Student: An aspartate stands out on a loop beside a largely hydrophobic patch of this target, a WYL domain-containing protein from Planctomycetota.

Target: MSQATTHKRQAPSKSKRHQTPRQKLSLAMHDPDRWVCHITYQDRTGKRTTRLISPIRWAAKQRNLLALCISRGGPRQFTITGIESVELVKASDVLMGDSSVEEMGVTRHA

Starting minibinder: SEEEAAAELRELERLERELARLKRRPGTRAGRLAFFLTLIRAARLRVEMGRKKRFGFTDESNRDFFRRIVQ

The two are predicted to dock like this:
């Protein structure tokens, strides 16, 4: 060990549960076949909603997230400051293929 | 380039045909999953084409289109 190669690759050894909201959004953005996100979103009027989304890209100098809102069926922009929480969910568990999933009210039938 | 734009449009048309096919079939769990994964891919391509200002795709027209496809 005479000359330890101190590389910049010091993987954060923080626990698996300490992904930031941005990291979770980025993970789902880059692996959309596996991950979607449940988010709590507060708009500028203060209304709080929950949404199931598939992130597409950052926009407006990373102040906005462009995502497919699966709950509403289309692309939408979300202000990052309005995103209060992000939870990764497996796409196979929550997408409409088995609509009895109760993740944030994605139900279309009785 | 014009070649890239044409290729993107062909791929989008392919994805949109596949969406129409998948939507018309009675849903199995696998079929509904395939529908939404294809929808995600089509949405990403359409958004990218709109960002490049190709073919008149805007955020509003994309939203209206995908809203119809889903519901």

How do they meet?

Tutor: That aspartate, D33, forms a salt bridge with R41 on the binder's second helix. The same helix lays L33, F36, I40 and V47 against the target, while F66 and V70 join in from the third. Structures and outcomes alike are computed, with a model's rating of the interface standing in for experiment.

Student: What happens with T28D and R44L in the binder?

Tutor: Predicted affinity falls. Loop residue T28 has no lasting contact, but R44 hydrogen-bonds to the backbone of target M29 and P55 and lies against P32 and I56. Leucine cannot make those bonds, a plausible reason why this mutant finds no reliable placement, though the substitutions come together.

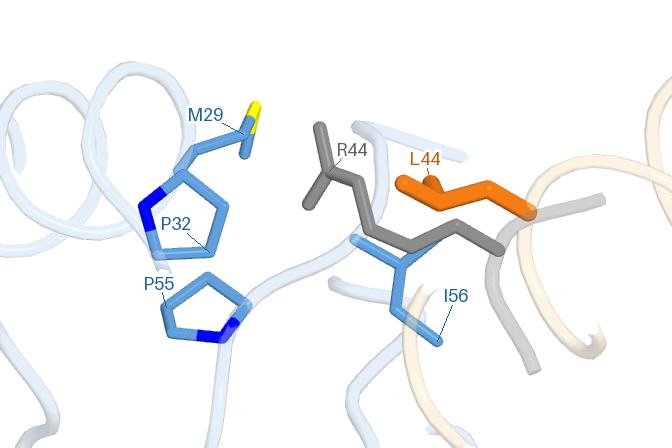
R44L near target M29, P32, P55 and I56, with the old side chain gray, the new one orange and target residues blue. Only one of the repeated predictions is pictured each time, with dashes for its possible hydrogen bonds; the text follows the consensus of the predictions, so the two can differ.

Student: And R32I with V47M?

Tutor: The mutant ranks worse, and its position on the target is uncertain. In the parent sequence, R32 only grazes target D98, whereas V47 nestles against target I56, L66 and P75. A longer methionine may fit poorly there, but either substitution could be responsible.

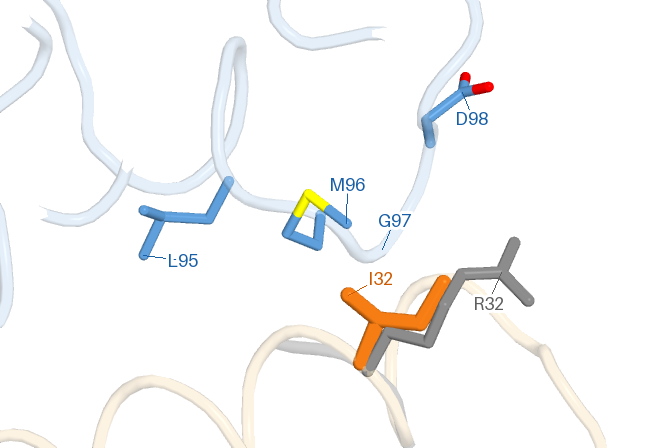
R32I, overlaid on the parent's pose, near target L95, M96, G97 and D98.

Student: What about K53G and F55P, in a binder loop?

Tutor: Computed binding goes up, and this becomes the parent sequence. Neither position touches the target steadily before or after, so contacts do not explain it. Glycine permits tight turns and proline stiffens the backbone, which might help the loop position the helices.

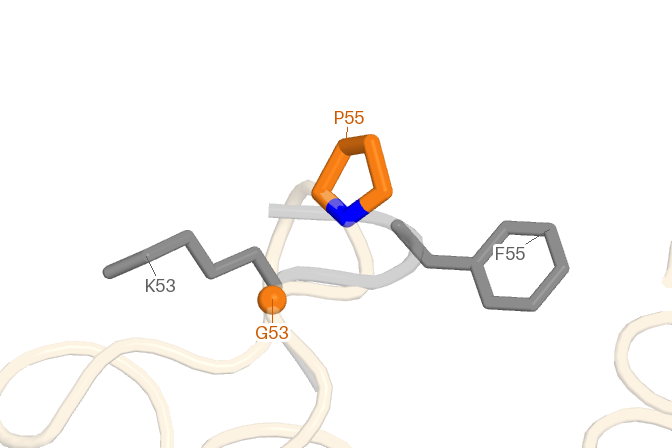
K53G and F55P, old and new binders superimposed, with no target residue close enough to draw.

Student: How does R44Y fare?

Tutor: It is far inferior by the score, with no dependable pose. This single substitution isolates the arginine. Tyrosine's rigid ring and lone hydroxyl presumably cannot replace a flexible side chain that donates hydrogen bonds to the backbone of both target M29 and P55.

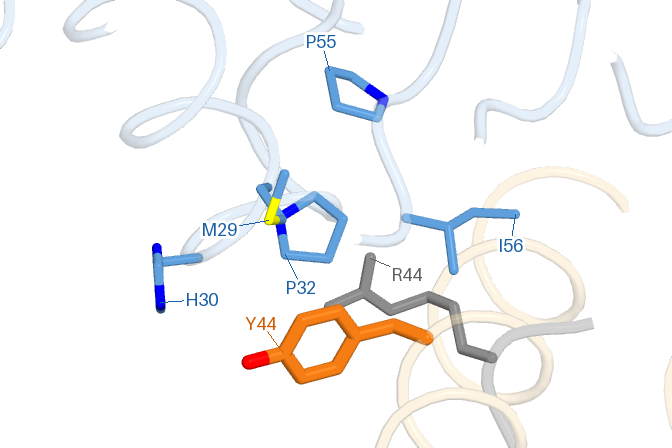
R44Y beside target M29, H30, P32, P55 and I56.

Student: And R41I?

Tutor: Predicted affinity falls sharply. The salt bridge to target D33 is no longer possible, and the model cannot settle on a placement. Isoleucine offers a carboxylate neither charge nor hydrogen bonds, which likely explains the loss.

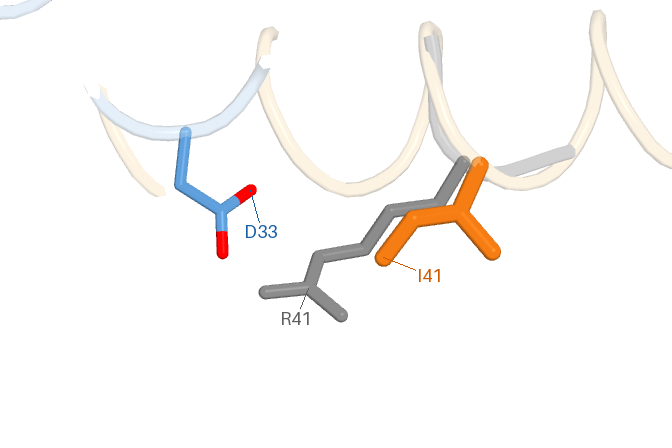
R41I opposite target D33.

Student: What does L37V do?

Tutor: It ranks worse. Binder L37 rests against target D33, and the shorter valine loses that contact, so reach seems to matter. Binder R51 also ceases to sit close to the like-charged target R57, but any relief is not enough.

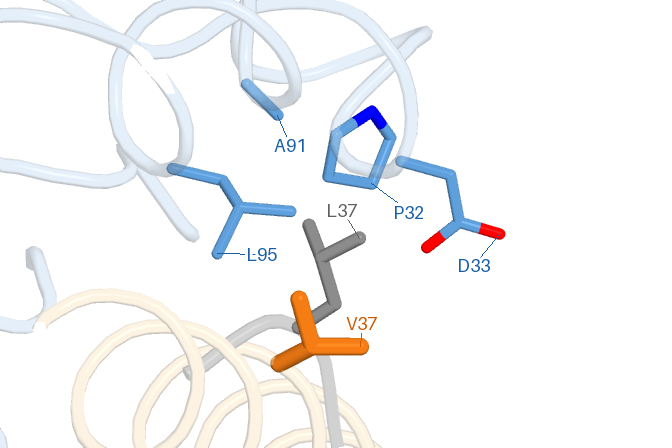
L37V with target P32, D33, A91 and L95.

Student: Suppose L39F, V47N and F66Y come together?

Tutor: Computed binding goes down steeply, leaving no trustworthy pose. In the parent sequence, L39 touches target L68, V47 touches target I56 and L66, and F66 touches target P75. Added bulk or polarity could disturb any of these nonpolar contacts, and I cannot single one out.

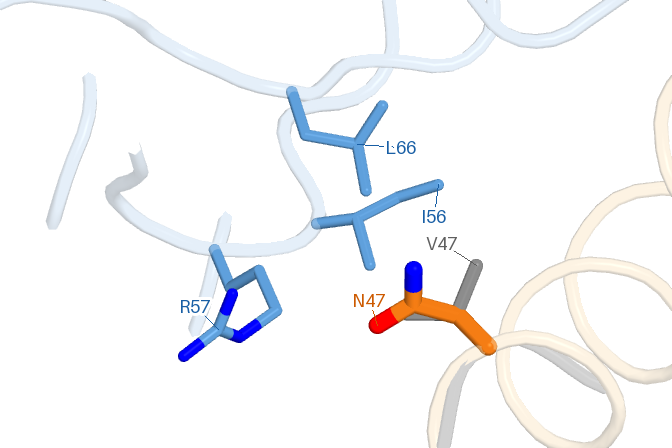
V47N, overlaid on the parent's pose, near target I56, R57 and L66.

Student: What about V70D, on the third helix?

Tutor: This mutant is inferior by the score. Valine sits against target G73, while aspartate gives that up and only brushes target R72. No salt bridge appears, so the charge seems a poor trade for the packing.

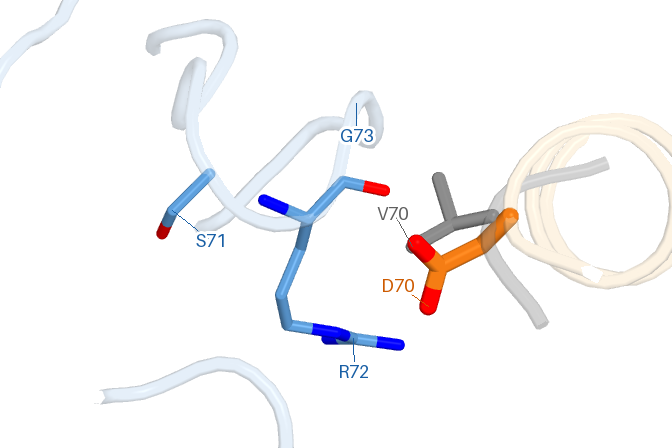
V70D near target S71, R72 and G73.

Student: And V70E?

Tutor: Predicted affinity falls here too. The longer glutamate does lie against target R72, but still without a salt bridge, and the binder shifts as the contact with target G73 goes. An arginine nearby is apparently not reason enough to add an acid.

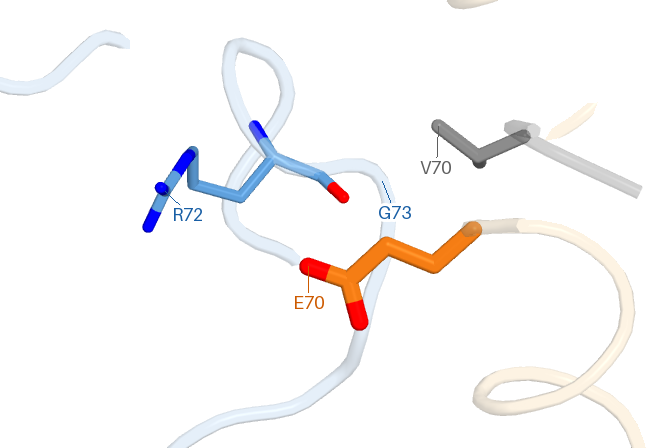
V70E beside target R72 and G73.

Student: How about L33I, R41Y and R51H?

Tutor: Together they rank worse. Binder I33 keeps leucine's contacts with target S92 and L95. Y41 touches target P32 and hydrogen-bonds to D33, H51 replaces a like-charge pairing with a hydrogen bond to target R57, and binder R63 reaches target P75. The lost salt bridge at 41 may outweigh these gains, though its share is not isolated.

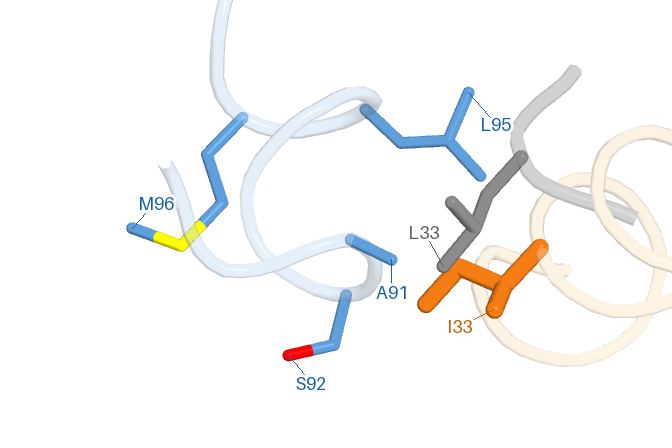
L33I among target A91, S92, L95 and M96.

Student: And L33K, L37T and R51M?

Tutor: Computed binding goes down, and the binder moves. K33 keeps target L95 but loses S92, T37 still touches target D33, and M51 leaves target R57 for L66. Binder F66 also slides from target P75 to G73. Lysine's charge may sit badly beside a leucine, but too much changes to be sure.

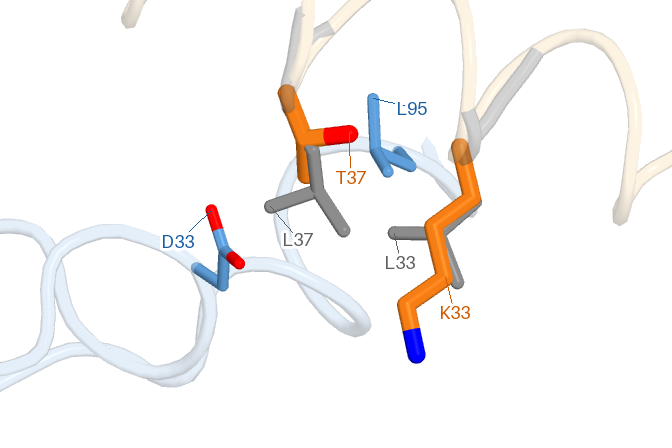
L33K and L37T, old and new binders superimposed, with target D33 and L95.

Student: What does R41Q give?

Tutor: It is inferior by the score. Glutamine can hydrogen-bond, but it is neutral and shorter than arginine, and it scarcely reaches target D33. Alongside the isoleucine and tyrosine mutants, this suggests that the aspartate wants a long, positively charged partner.

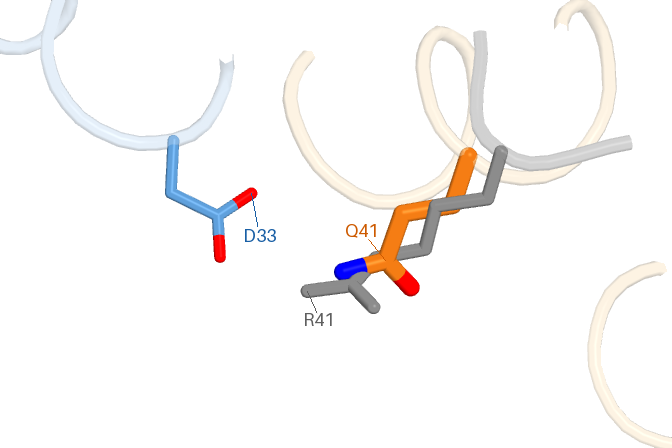
R41Q facing target D33.

Student: What about A43S?

Tutor: Predicted affinity rises greatly, and this is the new parent sequence. Alanine has no steady contact, whereas serine sits against target L68. Binder F36 gains target A91, and binder F66 trades target P75 for L68 and I70. No hydrogen bond from serine to the target appears, so the benefit may come from the aromatic rings settling differently.

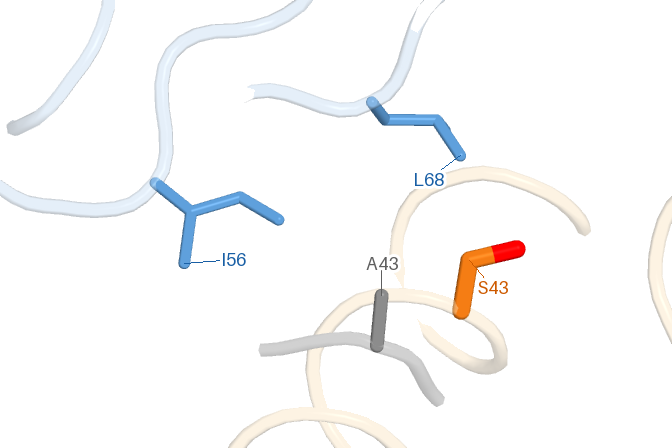
A43S next to target I56 and L68.

Student: And F36W with R63M?

Tutor: The pair ranks worse. Binder F36 fits among target V36, I70 and A91; tryptophan keeps only I70 of these and adds L95. M63 lies against target G74 and P75, where arginine makes just glancing contact, and binder R29 gains a salt bridge to target D98, but binder F66 loses target I70. The larger ring may fit less well, though it is not tested alone.

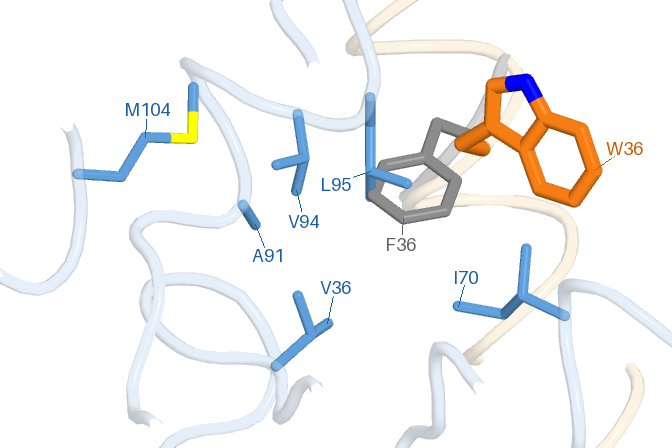
F36W amid target V36, I70, A91, V94, L95 and M104.

Student: How do V47I, S61E and D64E fare?

Tutor: The mutant is superior by the score and takes over as the parent sequence. Isoleucine keeps valine's contacts with target I56 and P75 and adds L66 and L68. Binder R44 gains a hydrogen bond to target S54, and binder I40 and E48 meet target I70 and I56 respectively, although F36 and F66 shed some contacts. Fuller packing at 47 is a plausible cause, but the two new glutamates, which make no steady contact, could help by stabilizing the third helix.

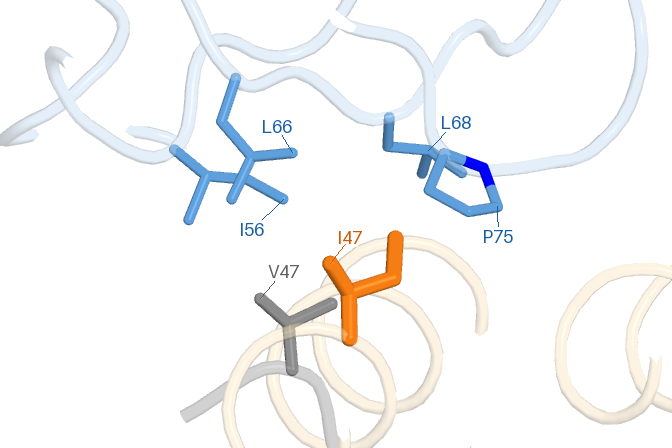
V47I against target I56, L66, L68 and P75.

Student: What about R29A, R63Q and V70I?

Tutor: Computed binding goes down a long way. Binder R29 rests on target M96, whereas alanine hardly reaches L95. Position 63 stays marginal, and binder residue 70 moves from target M104 to G73. The pose changes, and binder F36 loses target A91 and V94. Disrupted hydrophobic packing may be the cost, but no one substitution can be blamed.

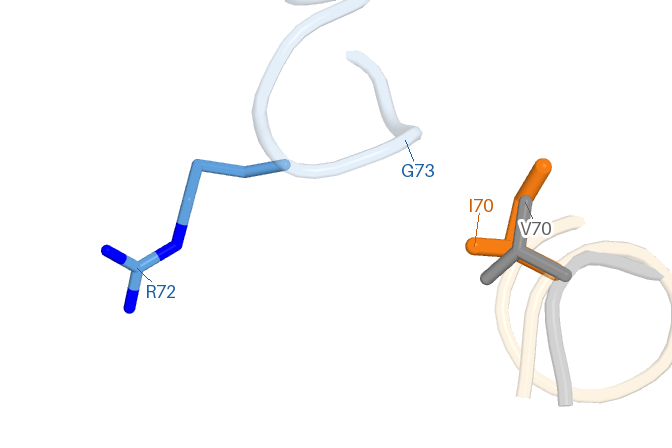
V70I, old and new binders superimposed, near target R72 and G73.

Student: And I40R with I47M?

Tutor: They rank far worse. R40 abandons target L68 and I70 and hydrogen-bonds to target S54 and the backbone of M29 and P55, the partners R44 has in the parent sequence. M47 keeps target L66 and P75 but loses I56 and L68. The binder shifts, pulling F36 off target A91 and V94. The new arginine may compete for R44's site and drag the helix out of register, although methionine could contribute.

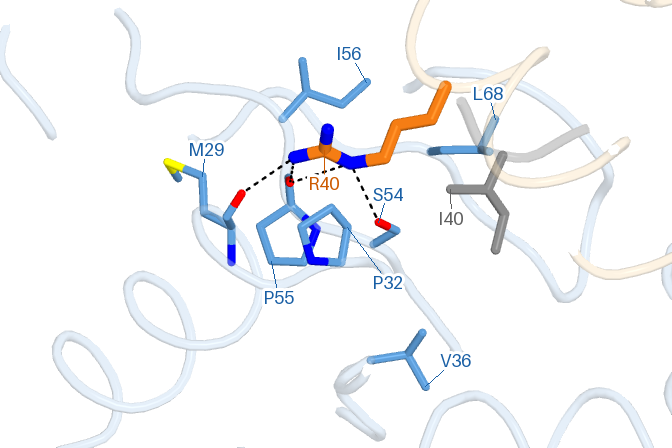
I40R with target M29, P32, V36, S54, P55, I56 and L68.

Student: What does E48R do?

Tutor: Predicted affinity falls steeply. Binder E48 lies against target I56 and forms a salt bridge with R57, while arginine holds no steady contact. Charge reversal probably turns attraction into repulsion. As the binder moves, its R44 loses the bond to target S54 and its I47 leaves target L68.

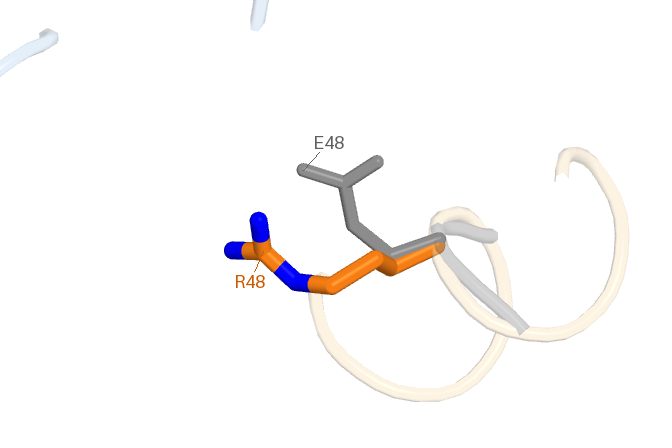
E48R, old and new binders superimposed, with no target residue near enough to show.

Student: And R32I, I40Q and R44V?

Tutor: This mutant is far inferior by the score, and the model cannot place it with confidence. Binder R32 only skims target L95, but I40 covers target L68 and I70, and R44 supplies hydrogen bonds that valine cannot. Losing R44 could be enough, judging by R44Y, and glutamine may also suit I40's nonpolar spot poorly.

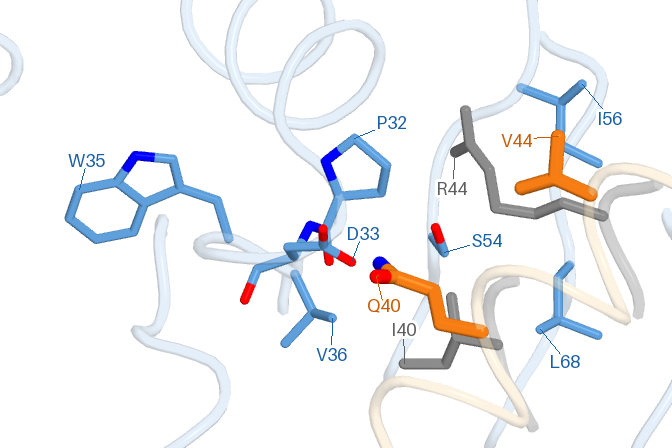
I40Q and R44V, overlaid on the parent's pose, near target P32, D33, W35, V36, S54, I56 and L68.

Student: Which design is best overall?

Tutor: The one carrying A43S, V47I, K53G, F55P, S61E and D64E. It ranks far better than the start, and its predicted interface is confident.

Final sequence: SEEEAAAELRELERLERELARLKRRPGTRAGRLAFFLTLIRASRLRIEMGRKGRPGFTDEENREFFRRIVQ

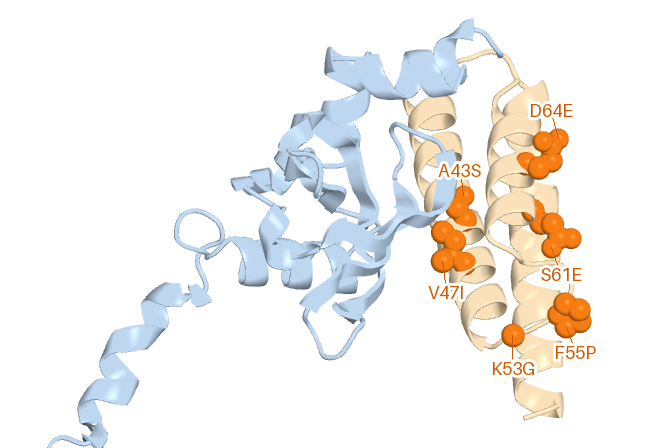
The whole final complex, with the target pale blue, the binder pale orange and side chains that differ from the start as orange spheres.

Student: What does this target want from a binder?

Tutor: The predictions favor three charged anchors on the second helix: R41 for target D33, R44 for target S54 and the backbone of M29 and P55, and E48 for target R57. Replacing any of them alone carries a predicted cost.

Around them, the predictions favor closely fitted packing. Binder L37 reaches target D33, and a small serine at 43 sits against target L68. With less isolated evidence, binder L33 and F36 suit the hydrophobic surface around target A91, V94 and L95, I40 suits target L68 and I70, and I47 suits target I56, L66, L68 and P75. Binder F66 and V70 meet target M104, and the binder loop does well with glycine at 53 and proline at 55.

In the binder, they argue against neutral replacements at 41 or 44, a positive charge at 48, valine at 37 and acids at 70, and more tentatively against tryptophan at 36 or polar side chains at 40 and 47.